What a nanobody needs against a YegP family protein

The target is a YegP family protein from Joostella, or possibly one domain of it: MFKIFFNKKTNNFYFHLCNSDGKLIFISKNYSDKDDLDSDVNIIINNSIASYERKTTVDGKFYFIIKNNGGISIGKSGSYSSEAGMNNSINTIKNSIKKAIIKDLQ

The starting nanobody, numbered sequentially along its chain: QVQLVQSGGGLVQAGGSLRLSCAASVRVDPIDILGWYRQAPGKQRELVADITWDDSINYADSGKGRFTISRDNAKNTVYLQMNRLKPEDTAVYYCHAFILGENVENAWGQGTQVTVSS

Predicted complex (target, then binder):
């Protein structure tokens, strides 16, 4: 599920991805323009153009970054203790998120 | 659990300047969001400024143009330079860190009093 936020104090938008249990799994960058956020959300939903970069932390945990079609980072995942756990979350986004409810939150 | 230790603050005349510092204990990965909040008496805690994992900087309107946030990644330290201070800037200032690891971690500094006299 996508949760879209607007911070009135900074005039920035951002979004979170949560799994079916409500656990936060991905945080976006900040956007000054809602249309840019909506474009990047659509890129994630249409996984044919999103790029997933798999990374390792210094302590040997796994995470990923999603990039848009311009090569700009959209956001960053949480950490996983195994590569399999990370890959399962990537597959969940690719296969399940197309039915996600988008909710604008303040 | 990341620990945040603040320094700086104190009493200053209106128009003066202060620099706040906050050192983080985490040295493994960059903190996802690192910044400053403040709370005046009888008010809700409010964002002042933060730096996100992608190096973007956000300022609340109240300090925009007067306050500058910066960080030193080698020291895991964030700074808030506050210039042209006004009596309405009087508050307890808190350092804040947000980390999305395997789970969400929110950490707060101990708070430091900033008092701006007219």
């Amino acid at each position: 599920m996508f949760k879209i936020f607007f911070n009135k104090k900074t005039n920035n938008f951002y979004f979170h991805l949560c799994n079916s249990d409500g656990k936060l799994i991905f945080i976006s960058k900040n956007y000054s323009d809602k249309d840019d956020l909506d474009s990047d959300v659509n890129i994630i939903i249409n996984n044919s153009i999103a790029s997933y970069e798999r990374k390792t932390t210094v302590d040997g945990k796994f995470y990923f970054i999603i990039k848009n079609n311009g090569g700009i980072s959209i956001g960053k995942s949480g950490s996983y203790s195994s590569e399999a756990g990370m890959n399962n979350s990537i597959n969940t986004i690719k296969n399940s998120i197309k039915k996600a409810i988008i909710k604008d939150l303040q | 659990q990341v620990q945040l230790v603040q320094s700086g603050g104190g009493l200053v005349q209106a128009g003066g300047s202060l620099r706040l510092s906050c050192a983080a204990s985490v040295r493994v990965d960059p903190i996802d969001i690192l910044g400053w909040y403040r709370q005046a008496p009888g008010k809700q805690r409010e964002l002042v400024a933060d730096i996100t994992w992608d190096d973007s900087i956000n300022y609340a309107d109240s300090g925009k143009g007067r306050f500058t946030i910066s960080r030193d990644n080698a020291k895991n330290t964030v700074y808030l330079q506050m210039n042209r201070l006004k009596p309405e800037d009087t508050a307890v200032y808190y350092c804040h860190a947000f980390i999305l690891g395997e789970n969400v971690e929110n950490a707060w500094g101990q708070g430091t009093q900033v008092t701006v006299s007219s």

Every structure and outcome here comes from prediction, and none has been measured.

Q: Binder T52, in CDR2, grazes target N30, and G101, in CDR3, makes a backbone hydrogen bond with target S79. What does T52N/G101L do?

A: It ranks worse than the start, which remains the incumbent. N52 still only grazes the target, while the S79 bond passes to binder L100, which loses target F26. Leucine may crowd a backbone that needs to lie close, though neither mutation is tested alone.

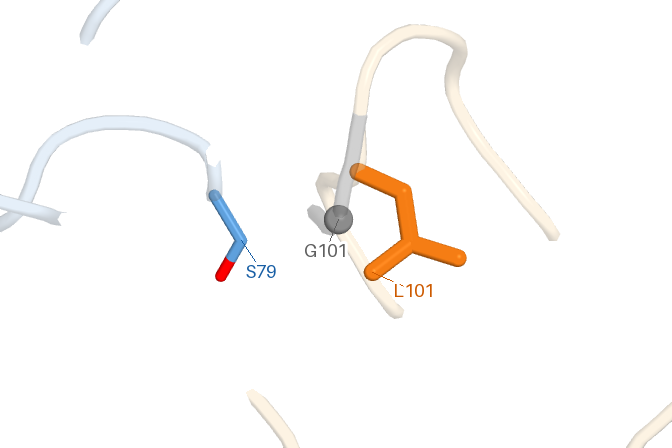
G101L beside target S79, with the old side chain gray, the new one orange and target residues blue. Only one of the repeated predictions is pictured each time, with dashes for its possible hydrogen bonds; a bond that most other predictions lack is treated as absent in the text.

Q: In CDR1, D29 sits near the like-charged target D59, while W53 in CDR2 rests against target G75 and K76. How does D29F/W53Q fare?

A: Far worse, with no reliable pose predicted. Losing the broad tryptophan ring may outweigh any relief of charge repulsion, but either mutation could be responsible.

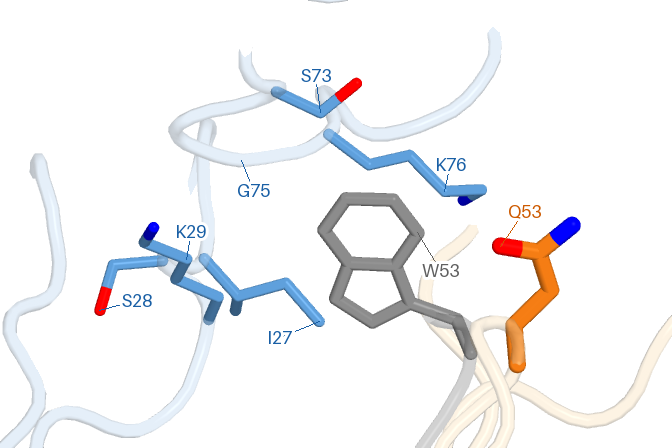
W53Q overlaid on the earlier pose, near target I27, S28, G75 and K76.

Q: Binder T52 lightly touches target N30, as CDR3's N103 does target K23. What comes of T52Y/N103G?

A: This variant ranks better and becomes the incumbent. Y52 lies against target N30 and hydrogen-bonds to it, binder W53 gains target I27, and G103 makes no lasting contact. Tyrosine's longer reach is a plausible reason, although the glycine may contribute.

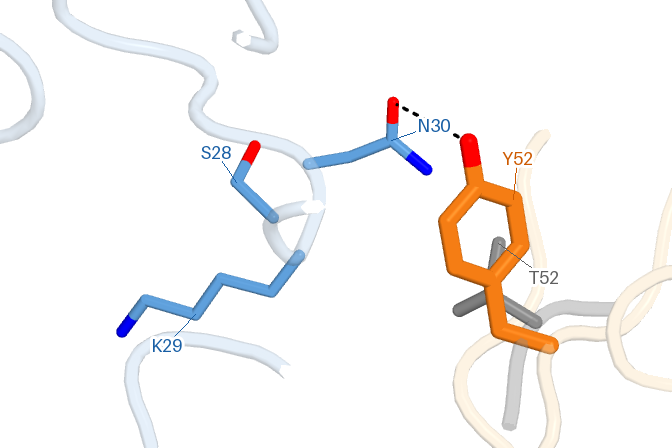
T52Y beside target S28, K29 and N30.

Q: D55, in CDR2, has no lasting contact with the target. Does D55G matter?

A: It ranks better and is carried forward. G55 makes no lasting contact either, but target K61 trades its salt bridge with binder D29 for one with E102. The effect seems indirect, perhaps through an easier loop turn or the removal of a charge.

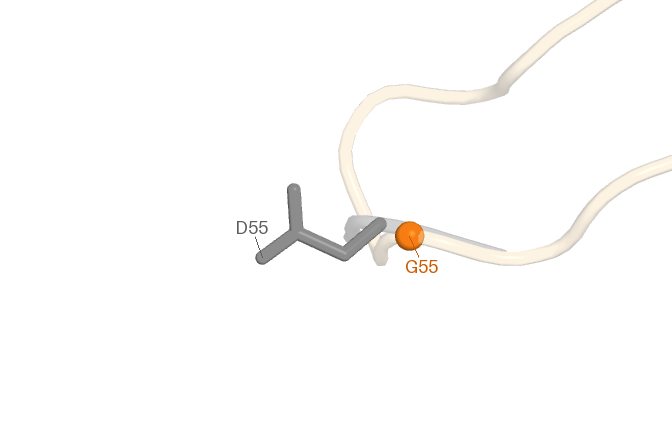
D55G, with no target residue close enough to draw.

Q: Binder W53 now covers target I27, S28, G75 and K76. E102, in CDR3, touches target K23 and S79 and pairs with K61. What about W53Q/E102Y?

A: The ranking is far worse, and no dependable pose emerges. The variant gives up both a large ring and an acidic side chain, and either loss could matter.

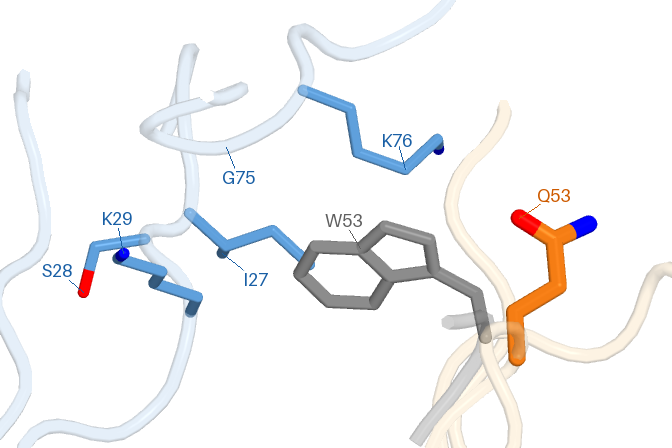
W53Q overlaid on the earlier pose, near target I27, S28, G75 and K76.

Q: CDR1's D32 forms a salt bridge with target K76, and CDR2's S56 brushes target N30. Where does D32E/S56K land?

A: Far below the incumbent, without a trustworthy pose. Glutamate keeps the charge, so its extra length may be the trouble, or the new lysine may fit poorly.

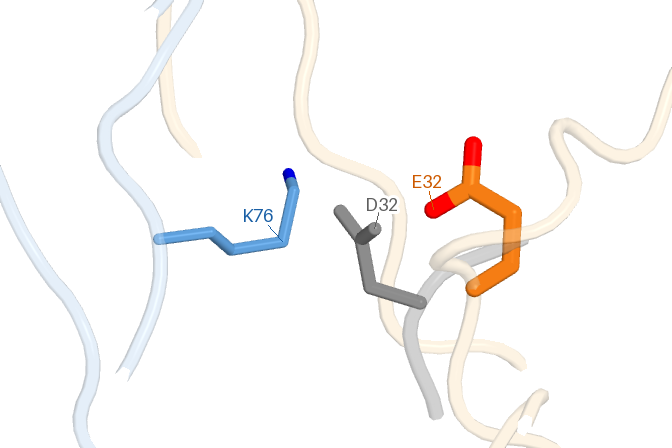
D32E overlaid on the earlier pose, beside target K76.

Q: Binder W53 spans the target patch around I27 and K76, while Y59 in CDR2 skims target K9 and T10. What follows from W53F/Y59S?

A: It ranks far worse. F53 holds only target K76, S59 still skims the same residues, and binder L100 loses target I27. The smaller ring may fill the patch poorly, though the serine could share the blame.

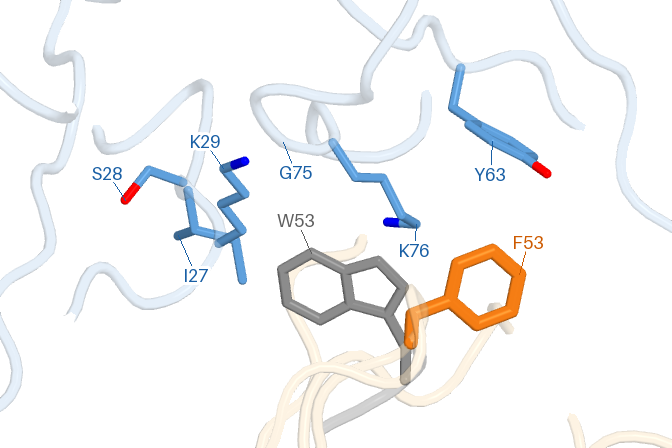
W53F near target I27, S28, K29, Y63, G75 and K76.

Q: In CDR3, V104 leans on target L24, and N106 has no lasting contact. How does V104G/N106D compare?

A: This one ranks far worse, and its placement is uncertain. Glycine removes a hydrophobic partner for target L24 and may loosen the loop, while the added charge is another possible cause.

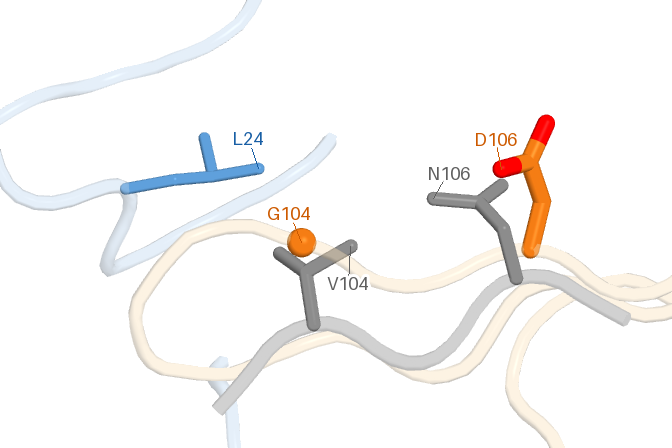
V104G/N106D with target L24.

Q: P30, in CDR1, makes no steady contact with the target. What is the effect of P30G?

A: The ranking is about the same, so the incumbent stays. G30 also makes no steady contact. Elsewhere, binder L100 and E102 gain backbone bonds to target S79, while V28 loses target D59 and L100 loses target F26, changes that may offset each other.

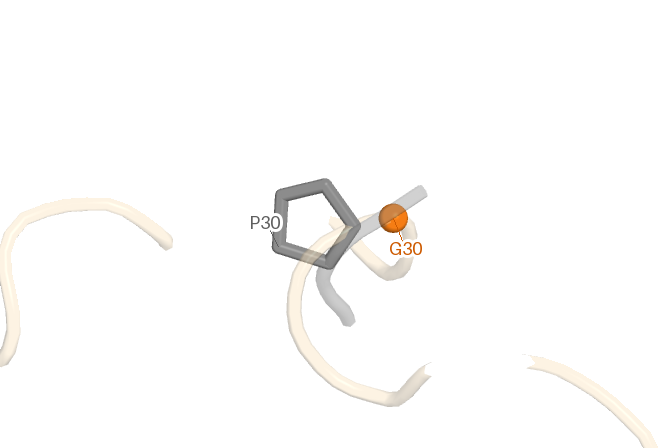
P30G, with no target residue near enough to draw.

Q: CDR2's N58 touches target T10 and hydrogen-bonds to N12, and CDR3's F98 rests on target I27. What happens with N58K/F98Y?

A: It ranks far worse and yields no convincing pose. Lysine may be unwelcome near target K9, or tyrosine's hydroxyl may suit the nonpolar I27 poorly.

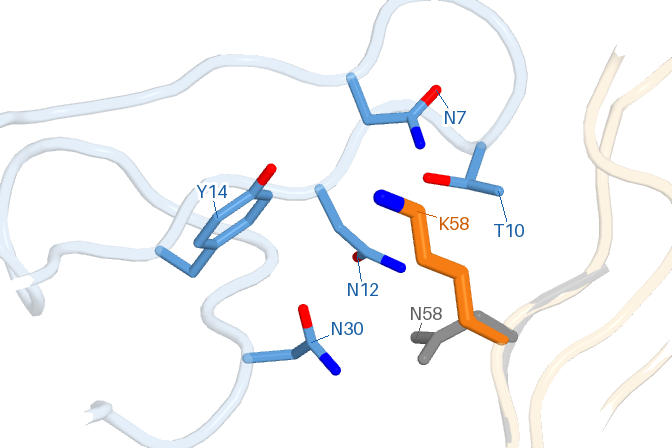
N58K overlaid on the earlier pose, near target N7, T10, N12, Y14 and N30.

Q: In CDR1, V28 lies against target V58 and D59, and binder D29 sits near that same acid. What does V28K/D29H bring?

A: A far worse ranking, with no reliable pose. A more positive loop might seem suited to target D59, but target K61 is also nearby and could repel it. The contacts do not settle the cause.

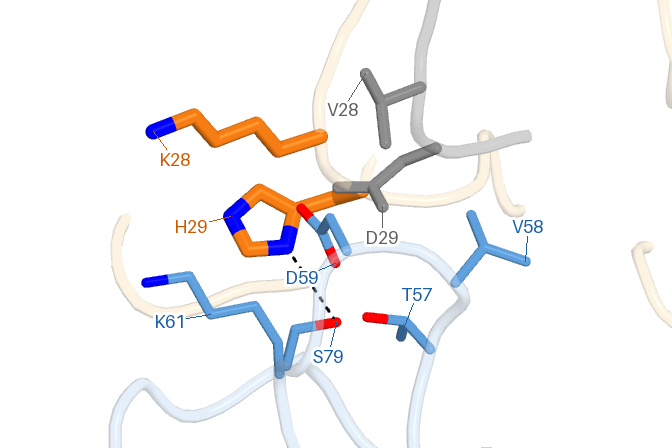
V28K/D29H near target T57, V58, D59, K61 and S79.

Q: Binder D32 pairs with target K76, and W53 lies against that lysine and its neighbors. How does D32Q/W53Y do?

A: The variant ranks far worse and cannot be placed with confidence. Glutamine cannot form the salt bridge and tyrosine offers less ring surface, so both partners of target K76 may be compromised.

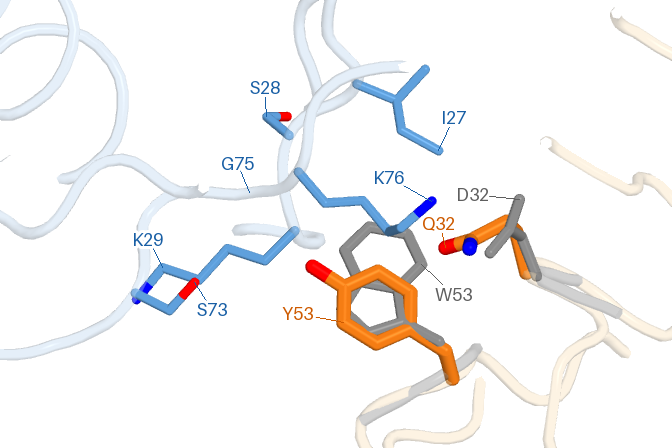
D32Q/W53Y overlaid on the earlier pose, near target I27, S28, G75 and K76.

Q: Binder V28 touches target V58 and D59, while CDR3's L100 nestles among target L24, F26, I27, S77 and G78. What is the result of V28L/L100Y?

A: Far worse than the incumbent, with no dependable pose. Tyrosine may be too large and polar for leucine's mostly hydrophobic niche, although V28L is not ruled out.

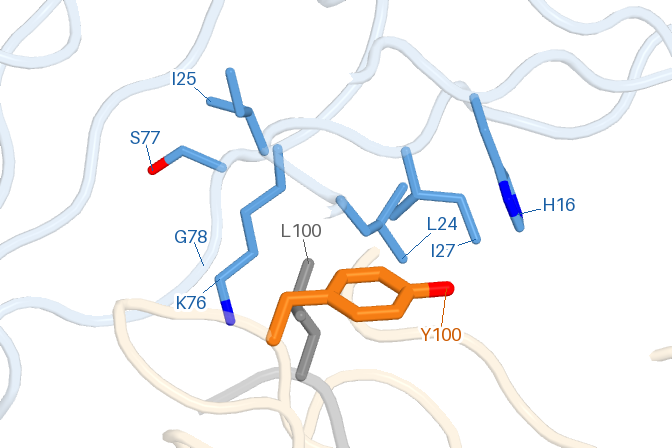
L100Y near target L24, I25, I27, S77 and G78.

Q: Binder W53 contacts target I27, S28, G75 and K76. What does W53F do alone?

A: It ranks far worse. F53 reaches the same residues, though binder Y52 loses its hydrogen bond to target N30 and V28 loses target D59. Since this mutation is isolated, the tryptophan itself matters, probably because its larger surface fits more closely and steadies its neighbors.

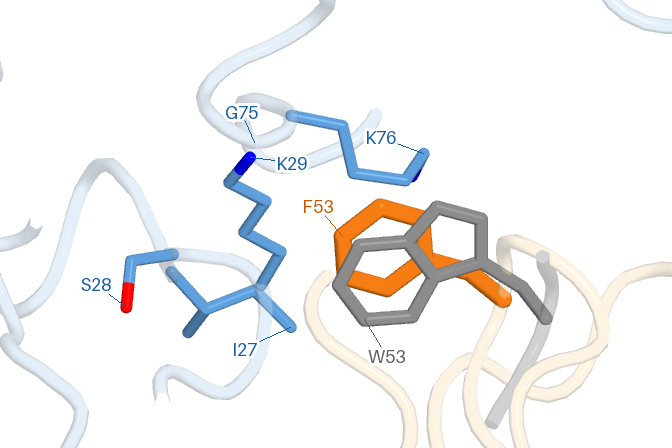
W53F near target I27, S28, K29, G75 and K76.

Q: Binder D32 bridges to target K76, and L100 fills the niche by target L24, F26 and I27. Where does D32N/L100Y rank?

A: Far worse, and the pose is unresolved. Asparagine keeps aspartate's size but drops its charge, which may cost the salt bridge. Crowding by Y100 could equally explain the result.

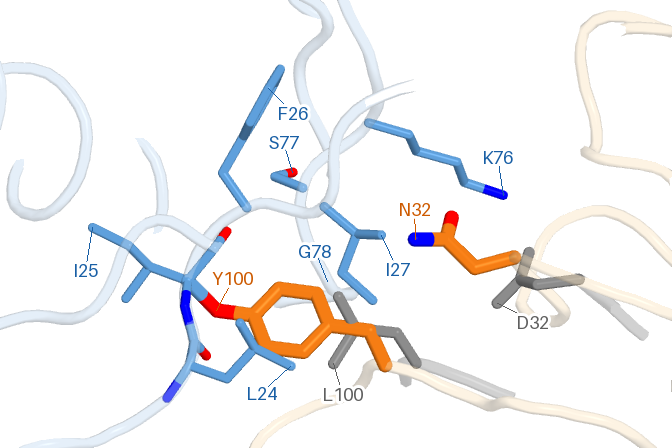
D32N/L100Y near target L24, F26, I27, K76 and G78.

Q: Binder Y52 lies against target N30 and hydrogen-bonds to it, while N106 has no lasting contact. What does Y52W/N106T give?

A: A better ranking and a new incumbent. W52 contacts target Y14 as well as N30, and binder S56 now supplies a hydrogen bond to N30, although N58 loses its bond to target N12. T106 makes no lasting contact, so the wider ring is the likelier contributor, though it is not tested alone.

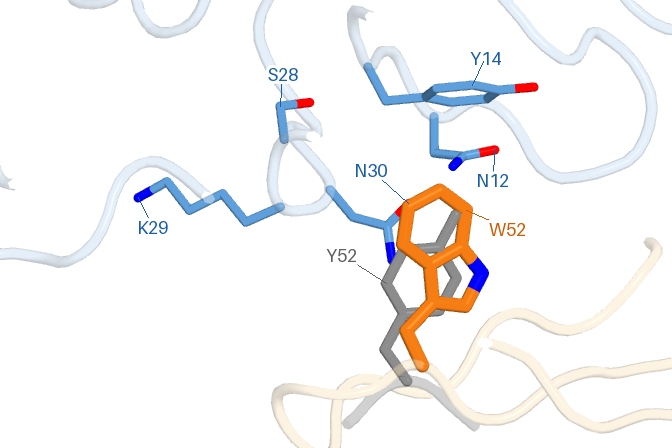
Y52W near target N12, Y14, S28, K29 and N30.

Q: Binder F98 sits on target I27, and G101 bonds through its backbone to target S79. How does F98M/G101D turn out?

A: It ranks far worse. M98 keeps target I27, but D101 only grazes target K61, G78 and S79, and the backbone bond moves to binder L100. The resemblance to G101L suggests that a side chain here displaces the loop, though losing the aromatic ring at 98 may also count.

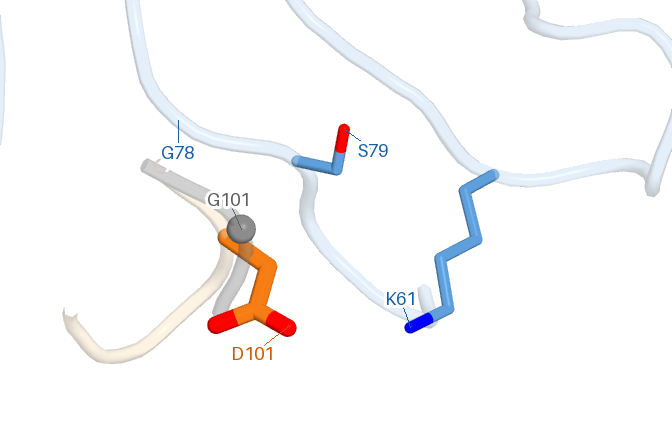
G101D near target K61, G78 and S79.

The best design carries T52W/D55G/N103G/N106T, ranks far better than the start and has a confidently predicted interface: QVQLVQSGGGLVQAGGSLRLSCAASVRVDPIDILGWYRQAPGKQRELVADIWWDGSINYADSGKGRFTISRDNAKNTVYLQMNRLKPEDTAVYYCHAFILGEGVETAWGQGTQVTVSS

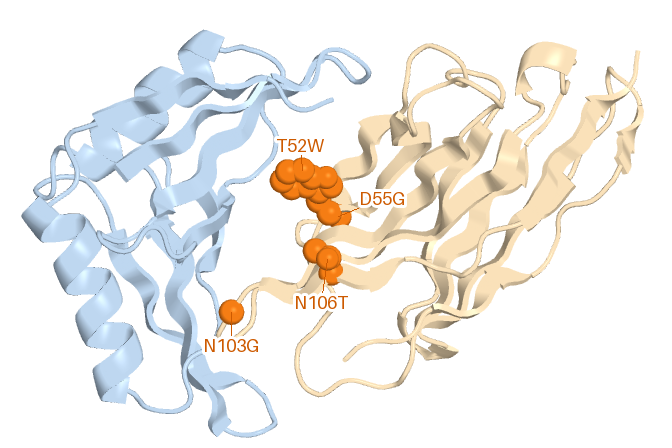
The final complex, with the target pale blue, the binder pale orange and side chains that differ from the start as orange spheres.

The predictions favor large aromatic rings in CDR2. The firmest case is binder W53, over target I27, G75 and K76, where even phenylalanine ranks far worse. Beside it they favor W52, reaching target Y14 and N30, with S56 bonding to N30 and glycine at 55.

In CDR3, they favor hydrophobic F98, L100 and V104 against target L24, F26 and I27, with G101 bonding to the backbone of target S79 and E102 alongside. Binder D32 supplies a short acid for target K76, V28 touches target D59, and E46, L47, N58 and D61 hold the target loop at K9 and T10.

The changes to avoid are a smaller residue at binder position 53, a side chain at 101, tyrosine at 100, glycine at 104, and a longer or uncharged residue at 32. Apart from position 53, these cautions rest on paired mutations and are less certain.